# Substitutions in an antibody Fv modelled against an anti-anti-sigma factor

The target is an anti-anti-sigma factor from Propionibacteriales, possibly a single domain of the protein. Its site spans helical surfaces and neighbouring loops.

Target sequence: MRDVEVVDRGSHEIVVFLRGDIDDAMEHDLRAALREIALLEEINDLDRVVVDARDVTTMGRAGLCFLLNLERYGEGRFEVDLSALSRPALRALERSHWHHLPVEA

Starting Fv: VH: QVQLVQSGAEVKKPGASVKVSCKVSGYTSIVYTIHWVRQAPGKGLEWMGGFFRADGEAIYAQKFQGRVTMTEDTSTDTAYMELSSLRSEDTAVYYCATMPPRLSPPKYGNPWGRGTLVTVSS VL: QSALTQPPSASGSPGQSVTISCTGTSSDIGGNDDVSWYQQHPGKAPKLMIYEVSRRPSGVPDRFSGSKSGNTASLTVSGLQAEDEADYYCSSVDIEEESLVFGTGTKVTVL

Backbone model:
């Protein structure tokens, strides 16, 4: 299973759900999610984006790039909350220094 | 914020071992690794290794492989670095430091402990 | 053990600029953007001044700037002030060896 879902919770908050195997096959879906968040920010002036990754079974380079681009886009706009991560997602984040992670503008 | 409190200074004889502690306090939801860096008097910073909290694995600098062990006691949020077969050239200040995920260094900071002086003398 | 090469010292008068080089290899400085600079005053723990080649953490003045070209990173301290007198260390990661590498250190003196 691999899934990314953007849910507007109101009150200037979005939740992004990541589920299953977040690998390079999801690159297009992750880009679409980031564009959706950017559109919602333009419309609603978000305060917070929560990443709910409790159901992630693996996280590869594409998932890490998504998180990096989300954090960079959020600078000066909203807070990114990474407190809801599965152990596999945490494992990948702890090793993020050893990935080549290109950033989109 | 994450704070790192290290154990006190130690004096050891050559051939002994030392175990330095590093108590981590602050937000438990912050993703970070604990790294150990030493600095001999008048010398530069030298990375010794790091401990990955999610799976309990460590990675060691080649120079220290076989002499160093890095662990964590999750019940007390305390990291440990043990260095064995001490020599006089192991005299140094030993720091623990967090390394936040590459994604968010400014958000989480990069706190270092104050350092633990280990003196090895005969 | 491989260290990144820095000049042992650099100096400038108040208001001038100082640039410190940090030379590595294609597996560290040349191979990724995970390049940092630390400032260390005597008796203190290092403080992060620059990360990801050129980014400043909150609270670091904009007179500290970083760049890289090929296998060499550079830290420039402009508008030198007395409190800038310290030791400066670069760091990078070696993706192939999965290790952290510090530079040899540079003592900056404000004349």
């Amino acid at each position: 299973m691999r899934d990314v879902e953007v849910v507007d919770r109101g009150s200037h908050e979005i939740v992004v759900f990541l589920r299953g195997d977040i690998d390079d096959a999801m690159e297009h879906d992750l880009r679409a999610a980031l564009r959706e968040i950017a559109l919602l920010e333009e419309i609603n002036d978000l305060d917070r984006v929560v990443v709910d990754a409790r159901d992630v079974t693996t996280m590869g380079r594409a998932g890490l790039c998504f998180l990096l681009n989300l954090e960079r886009y959020g600078e000066g706009r909203f807070e990114v909350d990474l407190s809801a991560l599965s152990r596999p997602a945490l494992r990948a984040l702890e090793r993020s220094h050893w990935h080549h992670l290109p950033v989109e503008a | 914020q994450v704070q790192l409190v290290q154990s006190g200074a130690e004096v050891k004889k050559p051939g002994a071992s030392v175990k330095v502690s590093c108590k981590v306090s602050g937000y438990t939801s912050i993703v970070y690794t604990i790294h150990w860096v030493r600095q001999a008097p008048g010398k530069g910073l030298e990375w010794m290794g790091g401990f990955f909290r999610a799976d309990g694995e460590a990675i060691y600098a080649q120079k220290f492989q076989g002499r160093v062990t890095m662990t964590e006691d999750t019940s007390t949020d305390t990291a440990y670095m043990e260095l064995s077969s001490l020599r006089s050239e192991d005299t140094a200040v030993y720091y623990c430091a967090t390394m936040p995920p590459r994604l968010s260094p400014p958000k989480y900071g990069n706190p270092w402990g104050r350092g633990t002086l280990v003196t090895v003398s005969s | 053990q491989s260290a990144l090469t820095q000049p042992p010292s650099a100096s400038g008068s108040p208001g001038q600029s100082v640039t410190i080089s940090c030379t590595g290899t294609s597996s560290d400085i040349g191979g990724n953007d995970d390049v940092s600079w630390y400032q260390q005053h005597p008796g203190k723990a290092p403080k992060l001044m620059i990360y990801e080649v050129s980014r400043r953490p909150s609270g670091v003045p904009d007179r500290f700037s970083g760049s890289k070209s090929g296998n060499t990173a550079s830290l420039t301290v402009s508008g030198l002030q007395a409190e800038d007198e310290a030791d400066y260390y670069c760091s990078s990661v070696d993706i192939e060896e999965e290790s952290l590498v510090f530079g040899t250190g540079t003592k900056v003196t404000v004349l």

Numbering is sequential along each chain. Binder residues are labelled heavy-chain or light-chain; all others belong to the target. All structures are models, and whether a substitution strengthens, weakens or maintains binding is computed, not measured.

Initially, heavy-chain CDR-H1 and CDR-H2 meet the target between R87 and W98, while CDR-H3 reaches L67, L68, E71, L93 and the loop around H97. The light chain contacts R72, E75, H97 and W98.

## Heavy-chain R102Y + S104L

With R102Y + S104L, computed binding goes up sharply. Heavy-chain R102 packed against S96 and H97 and hydrogen-bonded to the H99 backbone. Tyrosine gives up that bond, keeps the packing, reaches L101 and adds a backbone hydrogen bond to H97. Heavy-chain L104 trades serine's hydrogen bond to E71 for packing against E71 and L82.

Both substitutions plausibly suit this leucine-rich surface, though their contributions cannot be separated. The mutant becomes the best design so far.

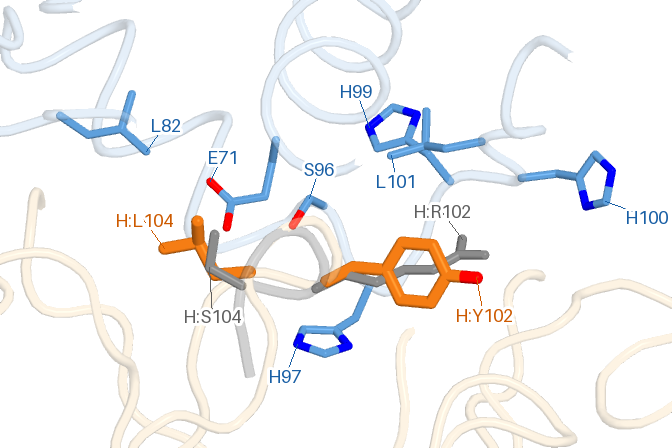
Heavy-chain R102Y + S104L, with old side chains gray, new ones orange and target residues, including E71, L82, H97 and L101, blue. Throughout, dashed lines are the polar contacts of just the one model drawn; a bond that most other predictions lack is treated as absent in the text.

## Heavy-chain Y32V + P105T

The Y32V + P105T mutant comes out far behind the best design so far in the prediction. Heavy-chain Y32 only grazed E94, and heavy-chain P105 lay against E71. The mutant yields no reliable model of the complex, so its contacts are unknown. Either substitution might disturb a loop's shape.

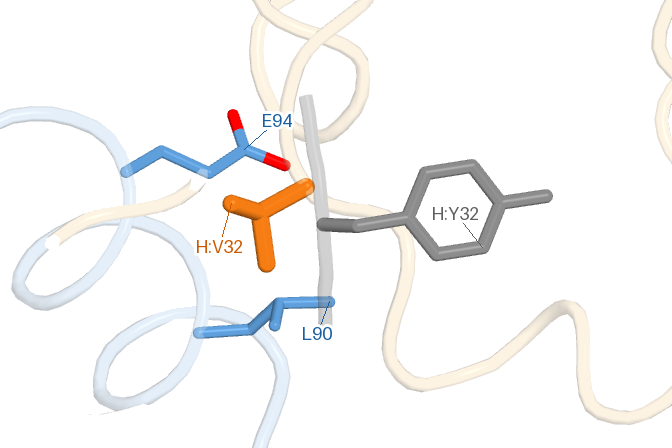
Heavy-chain Y32V with target L90 and E94.

## Heavy-chain P100V

Computed binding is essentially unchanged by P100V, which is not kept. Both residues hydrogen-bond to H97 through the backbone, an interaction that apparently does not need the proline ring.

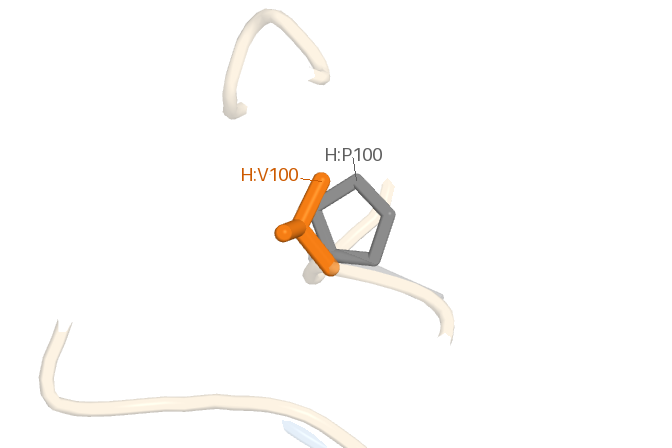
Close-up of heavy-chain P100V.

## Heavy-chain Y32T + light-chain D34L

Computed binding goes down steeply with Y32T + D34L. Heavy-chain T32 gains packing against L90 and E94, but heavy-chain V31 loses L90 and L93, and heavy-chain T33 loses E94. Light-chain L34 still touches H97 but cannot form aspartate's hydrogen bond to it. Either disruption could be responsible.

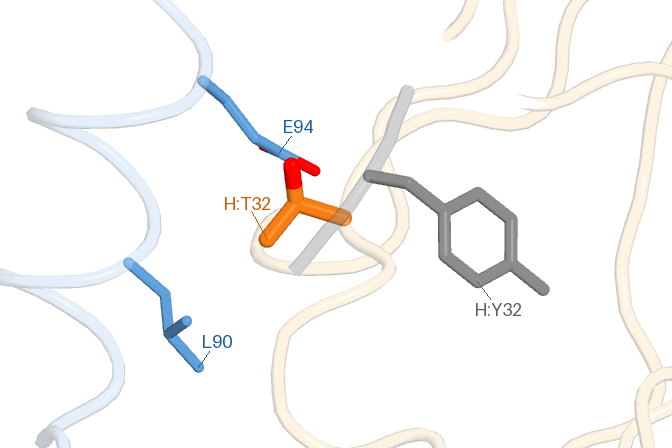
Heavy-chain Y32T with target L90 and E94.

## Light-chain E52D + S99P

E52D + S99P falls well behind in the prediction. Light-chain D52 retains the salt bridge to R72, while light-chain P99 replaces serine's backbone hydrogen bond to W98 with packing. Heavy-chain contacts shift too, with L82 gaining partners and L67 and H97 losing packing. This suggests a displaced binder, but implicates neither substitution individually.

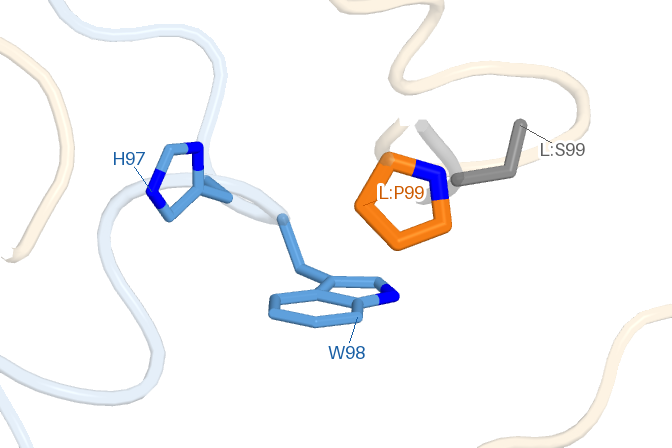
Light-chain S99P with target H97 and W98, the old binder overlaid on the new pose.

## Heavy-chain M99D

On introducing M99D, computed binding goes down markedly. Methionine packed against H97, which aspartate hardly reaches, and other heavy-chain contacts with L93, E94 and W98 disappear. A short, charged side chain probably fills this space poorly and unsettles its neighbours.

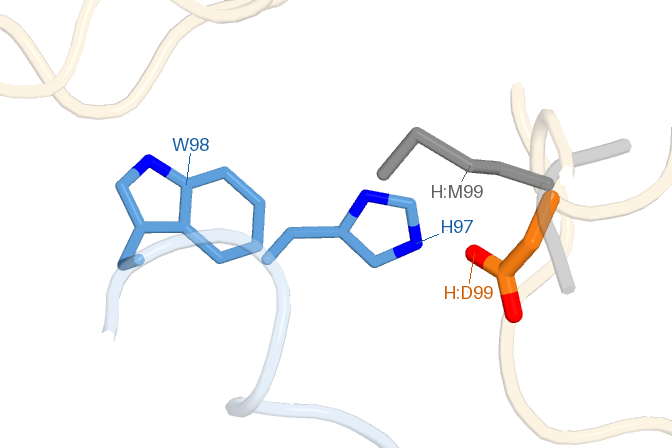
Heavy-chain M99D with target H97 and W98.

## Heavy-chain Y32I

Y32I alone comes out far behind in the prediction. Isoleucine, like tyrosine, scarcely touches E94, yet heavy-chain V31 loses L93 and heavy-chain T33 loses E94. Tyrosine may therefore support CDR-H1 in a way that smaller, β-branched residues cannot, which would also fit the valine and threonine mutants.

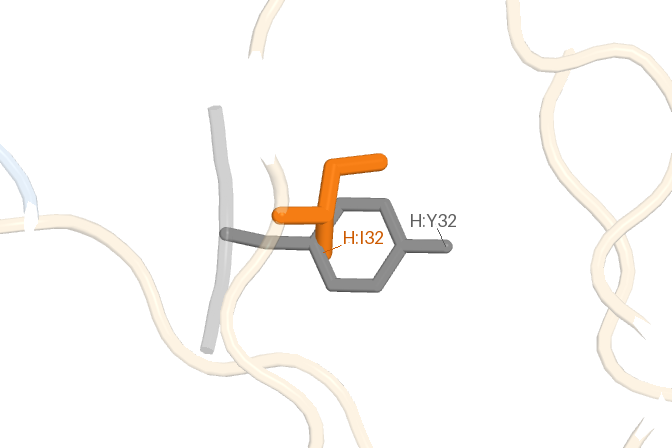
Close-up of heavy-chain Y32I.

## Heavy-chain F52R + Y102Q

For F52R + Y102Q, computed binding goes down substantially. Heavy-chain F52 lay against E94, R95 and W98, and heavy-chain Y102 against S96, H97 and L101. No dependable pose emerges for the mutant. Losing both rings and placing a positive charge near R95 are possible causes.

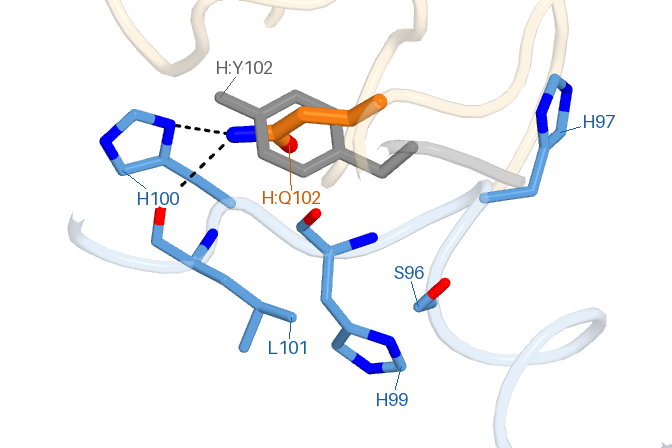
Heavy-chain Y102Q with target S96, H97, H99, H100 and L101.

## Light-chain G31A

G31A comes out level in the prediction and is not adopted. Glycine and alanine both merely brush H100, so the added methyl group seems to find little to engage.

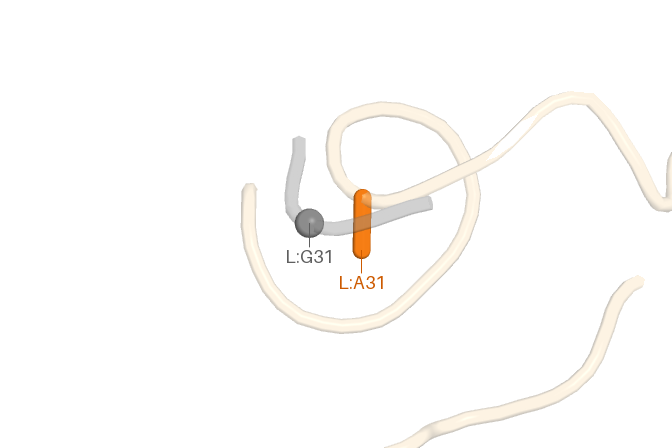
Close-up of light-chain G31A.

## Light-chain N32Y + S99F

The prediction puts N32Y + S99F far behind. Light-chain Y32 packs against and hydrogen-bonds to H100, which asparagine hardly touched. Light-chain F99 packs against H97 and W98 but loses serine's backbone hydrogen bond. Meanwhile, heavy-chain M99 leaves H97 and heavy-chain L103 leaves L67. The added bulk may win local contacts at the expense of the overall fit.

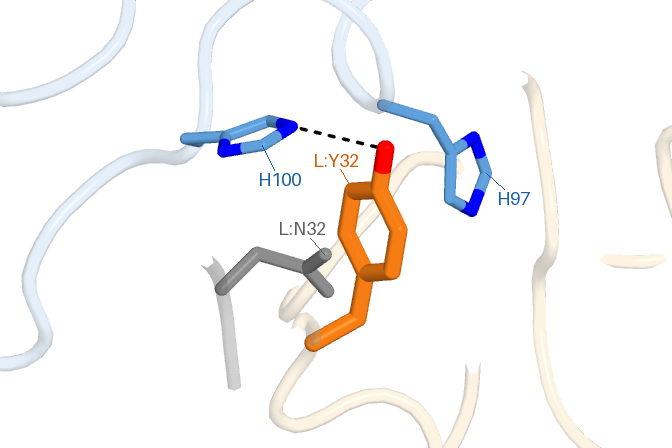
Light-chain N32Y with target H97 and H100.

## Heavy-chain L103G

Computed binding holds steady with L103G, which is not retained. Leucine packed against L67, L68 and L93 and made a backbone hydrogen bond to R72, whereas glycine only skims L68 and R72. The contacts do not explain why so large a loss is tolerated.

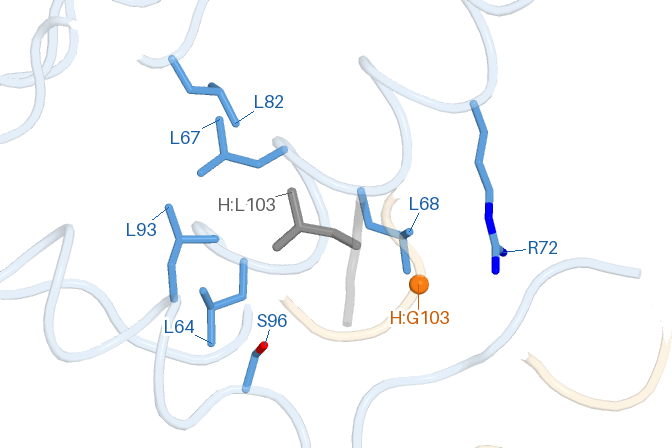
Heavy-chain L103G with target residues including L67, L68, R72 and L93.

## Heavy-chain L103V

With L103V, computed binding goes up. Valine keeps L67 and L68 and reaches L64, although leucine's L93 contact and backbone bond to R72 are absent in this model. Light-chain R55 gains packing against R72, and light-chain I95 against H99.

Since glycine matches leucine, leucine's bulk may cost as much as its contacts provide, while compact valine could fill the hydrophobic patch more comfortably. This mutant is now the best design so far.

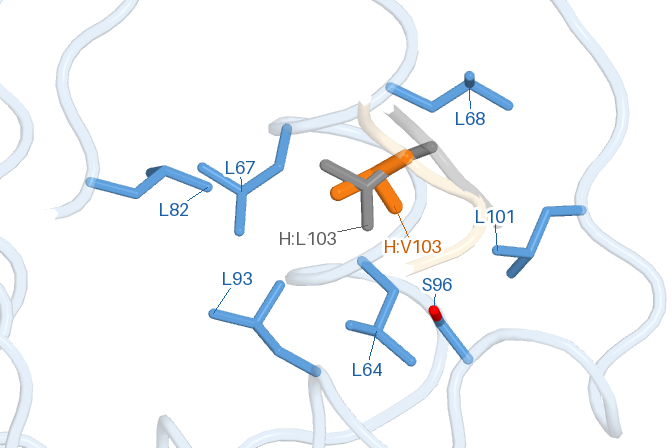
Heavy-chain L103V with target residues including L64, L67, L68 and L93.

## Light-chain E98Q

E98Q leaves computed binding about the same and is set aside. Glutamine packs against W98, which glutamate only grazed, but light-chain V93 loses its own W98 contact. The exchange may cancel out, and the negative charge appears dispensable.

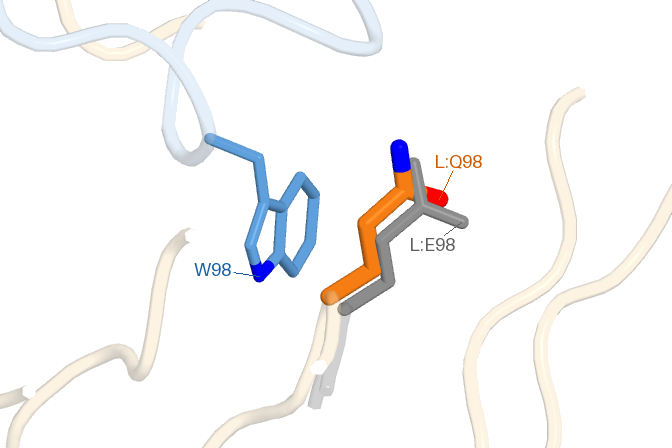
Light-chain E98Q with target W98.

## Heavy-chain V31I + N110I

V31I + N110I comes out ahead in the prediction. Heavy-chain I31 packs against L90 as valine did, perhaps more fully with its extra carbon. Heavy-chain position 110 has no persistent target contact as either residue, so any effect there is presumably indirect. The contacts do not reveal which matters, and both are carried into the best design so far.

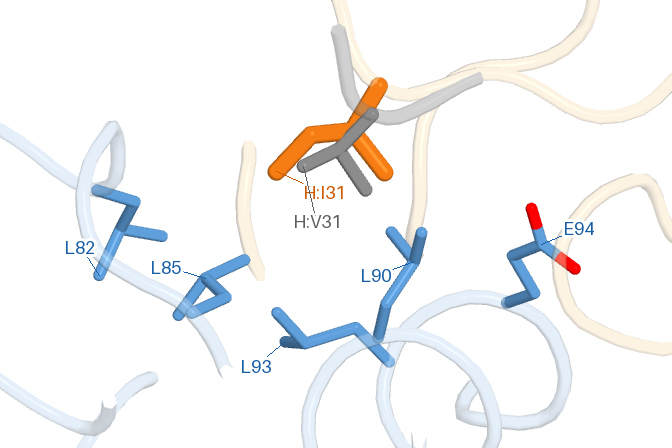
Heavy-chain V31I with target L82, L85, L90, L93 and E94.

## Heavy-chain D55N + light-chain V93I

Computed binding goes down heavily with D55N + V93I. Heavy-chain D55 formed salt bridges with R91 and R95; neutral asparagine instead hydrogen-bonds to E94, and neighbouring heavy-chain contacts with R91 and E94 are lost. Light-chain I93 keeps valine's contact with W98 but not with H97. The missing charge is a plausible cause, though this mutant cannot establish it.

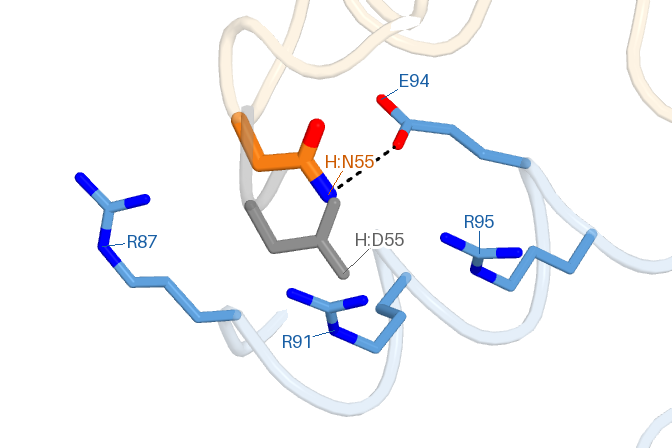
Heavy-chain D55N with target R87, R91, E94 and R95.

## Light-chain V93I

By itself, V93I makes no appreciable difference to computed binding and is not kept. Isoleucine packs against H97 and W98 just as valine does. This points to heavy-chain D55N, and its lost salt bridges, as the likely source of the preceding drop.

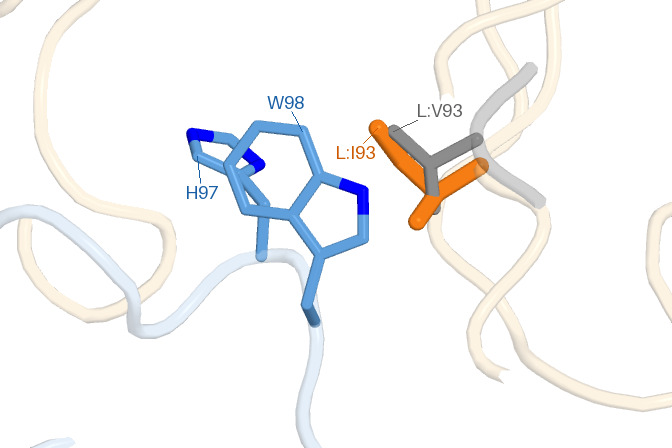
Light-chain V93I with target H97 and W98.

## Heavy-chain A54M

A54M ties with the best design so far in the prediction, and alanine stays. Methionine preserves the backbone hydrogen bonds to R87 and E94 and the packing against L90 and R91, adding packing against E94. Some light-chain contacts with R72 and W98 lapse. The longer side chain seems to be accommodated without net benefit.

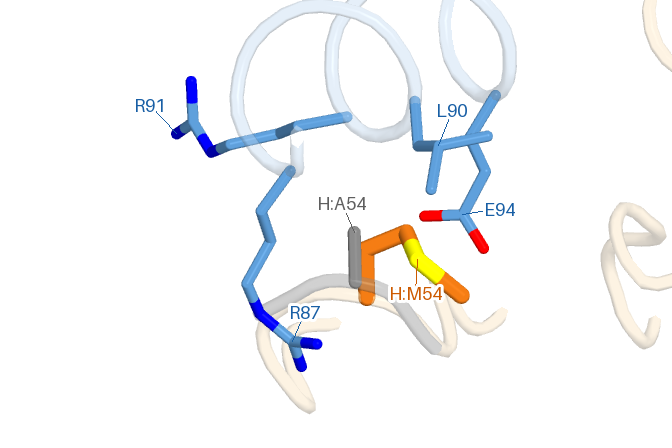
Heavy-chain A54M with target R87, L90, R91 and E94.

## Heavy-chain F52I

Under F52I, computed binding goes down. Isoleucine retains E94 and R95 but loses phenylalanine's contact with W98. Light-chain E98 gains a salt bridge to R95 and takes over from light-chain S99 in bonding to W98, evidently without compensating. An aromatic ring probably spans the distance to the tryptophan better.

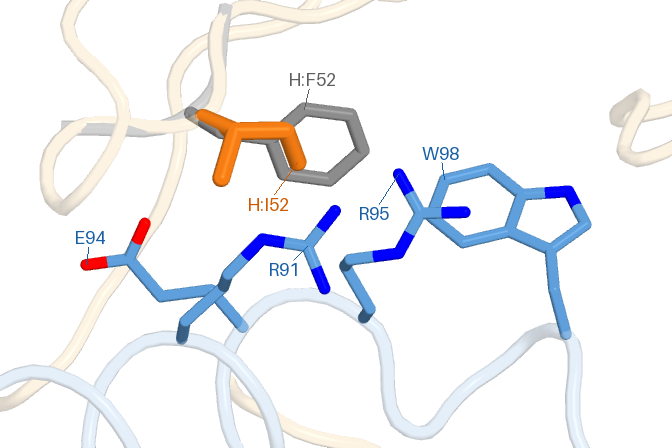
Heavy-chain F52I with target R91, E94, R95 and W98.

## Final design

The best design overall carries heavy-chain V31I + R102Y + L103V + S104L + N110I, with the light chain unchanged. It comes out far ahead of the starting Fv in the prediction, and its interface is modelled with confidence.

Final Fv: VH: QVQLVQSGAEVKKPGASVKVSCKVSGYTSIIYTIHWVRQAPGKGLEWMGGFFRADGEAIYAQKFQGRVTMTEDTSTDTAYMELSSLRSEDTAVYYCATMPPYVLPPKYGIPWGRGTLVTVSS VL: QSALTQPPSASGSPGQSVTISCTGTSSDIGGNDDVSWYQQHPGKAPKLMIYEVSRRPSGVPDRFSGSKSGNTASLTVSGLQAEDEADYYCSSVDIEEESLVFGTGTKVTVL

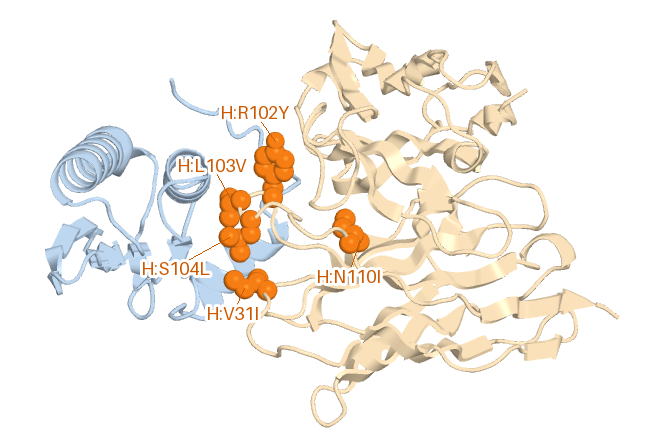
The final complex, with the target pale blue, the binder pale orange and side chains that differ from the start as orange spheres.

## What the predictions favor against this target

The predictions favor a hydrophobic CDR-H3 over the target's leucines. Compact heavy-chain V103 sits against L64, L67, L68 and, in the final model, L93. Heavy-chain Y102 and L104, supported as a pair, cover S96, H97, L101 and L82. Heavy-chain I31 lies on L90, though its benefit is inseparable from that of heavy-chain I110.

Further along the site, they favor an acidic side chain at heavy-chain 55 for R91 and R95, an aromatic ring at heavy-chain 52 for W98, and methionine over aspartate at heavy-chain 99 for H97. Tyrosine is preferred at heavy-chain 32 despite its minimal contact. Heavy-chain 54 and 100 and light-chain 31, 93 and 98 tolerate the single substitutions tried, without predicted gain.

The changes to avoid are β-branched residues at heavy-chain 32 or 52, an acid at heavy-chain 99 and, most likely, loss of the charge at heavy-chain 55. Replacing light-chain D34 or S99, or heavy-chain Y102 or P105, also warrants caution, although those predicted losses arise only in double mutants.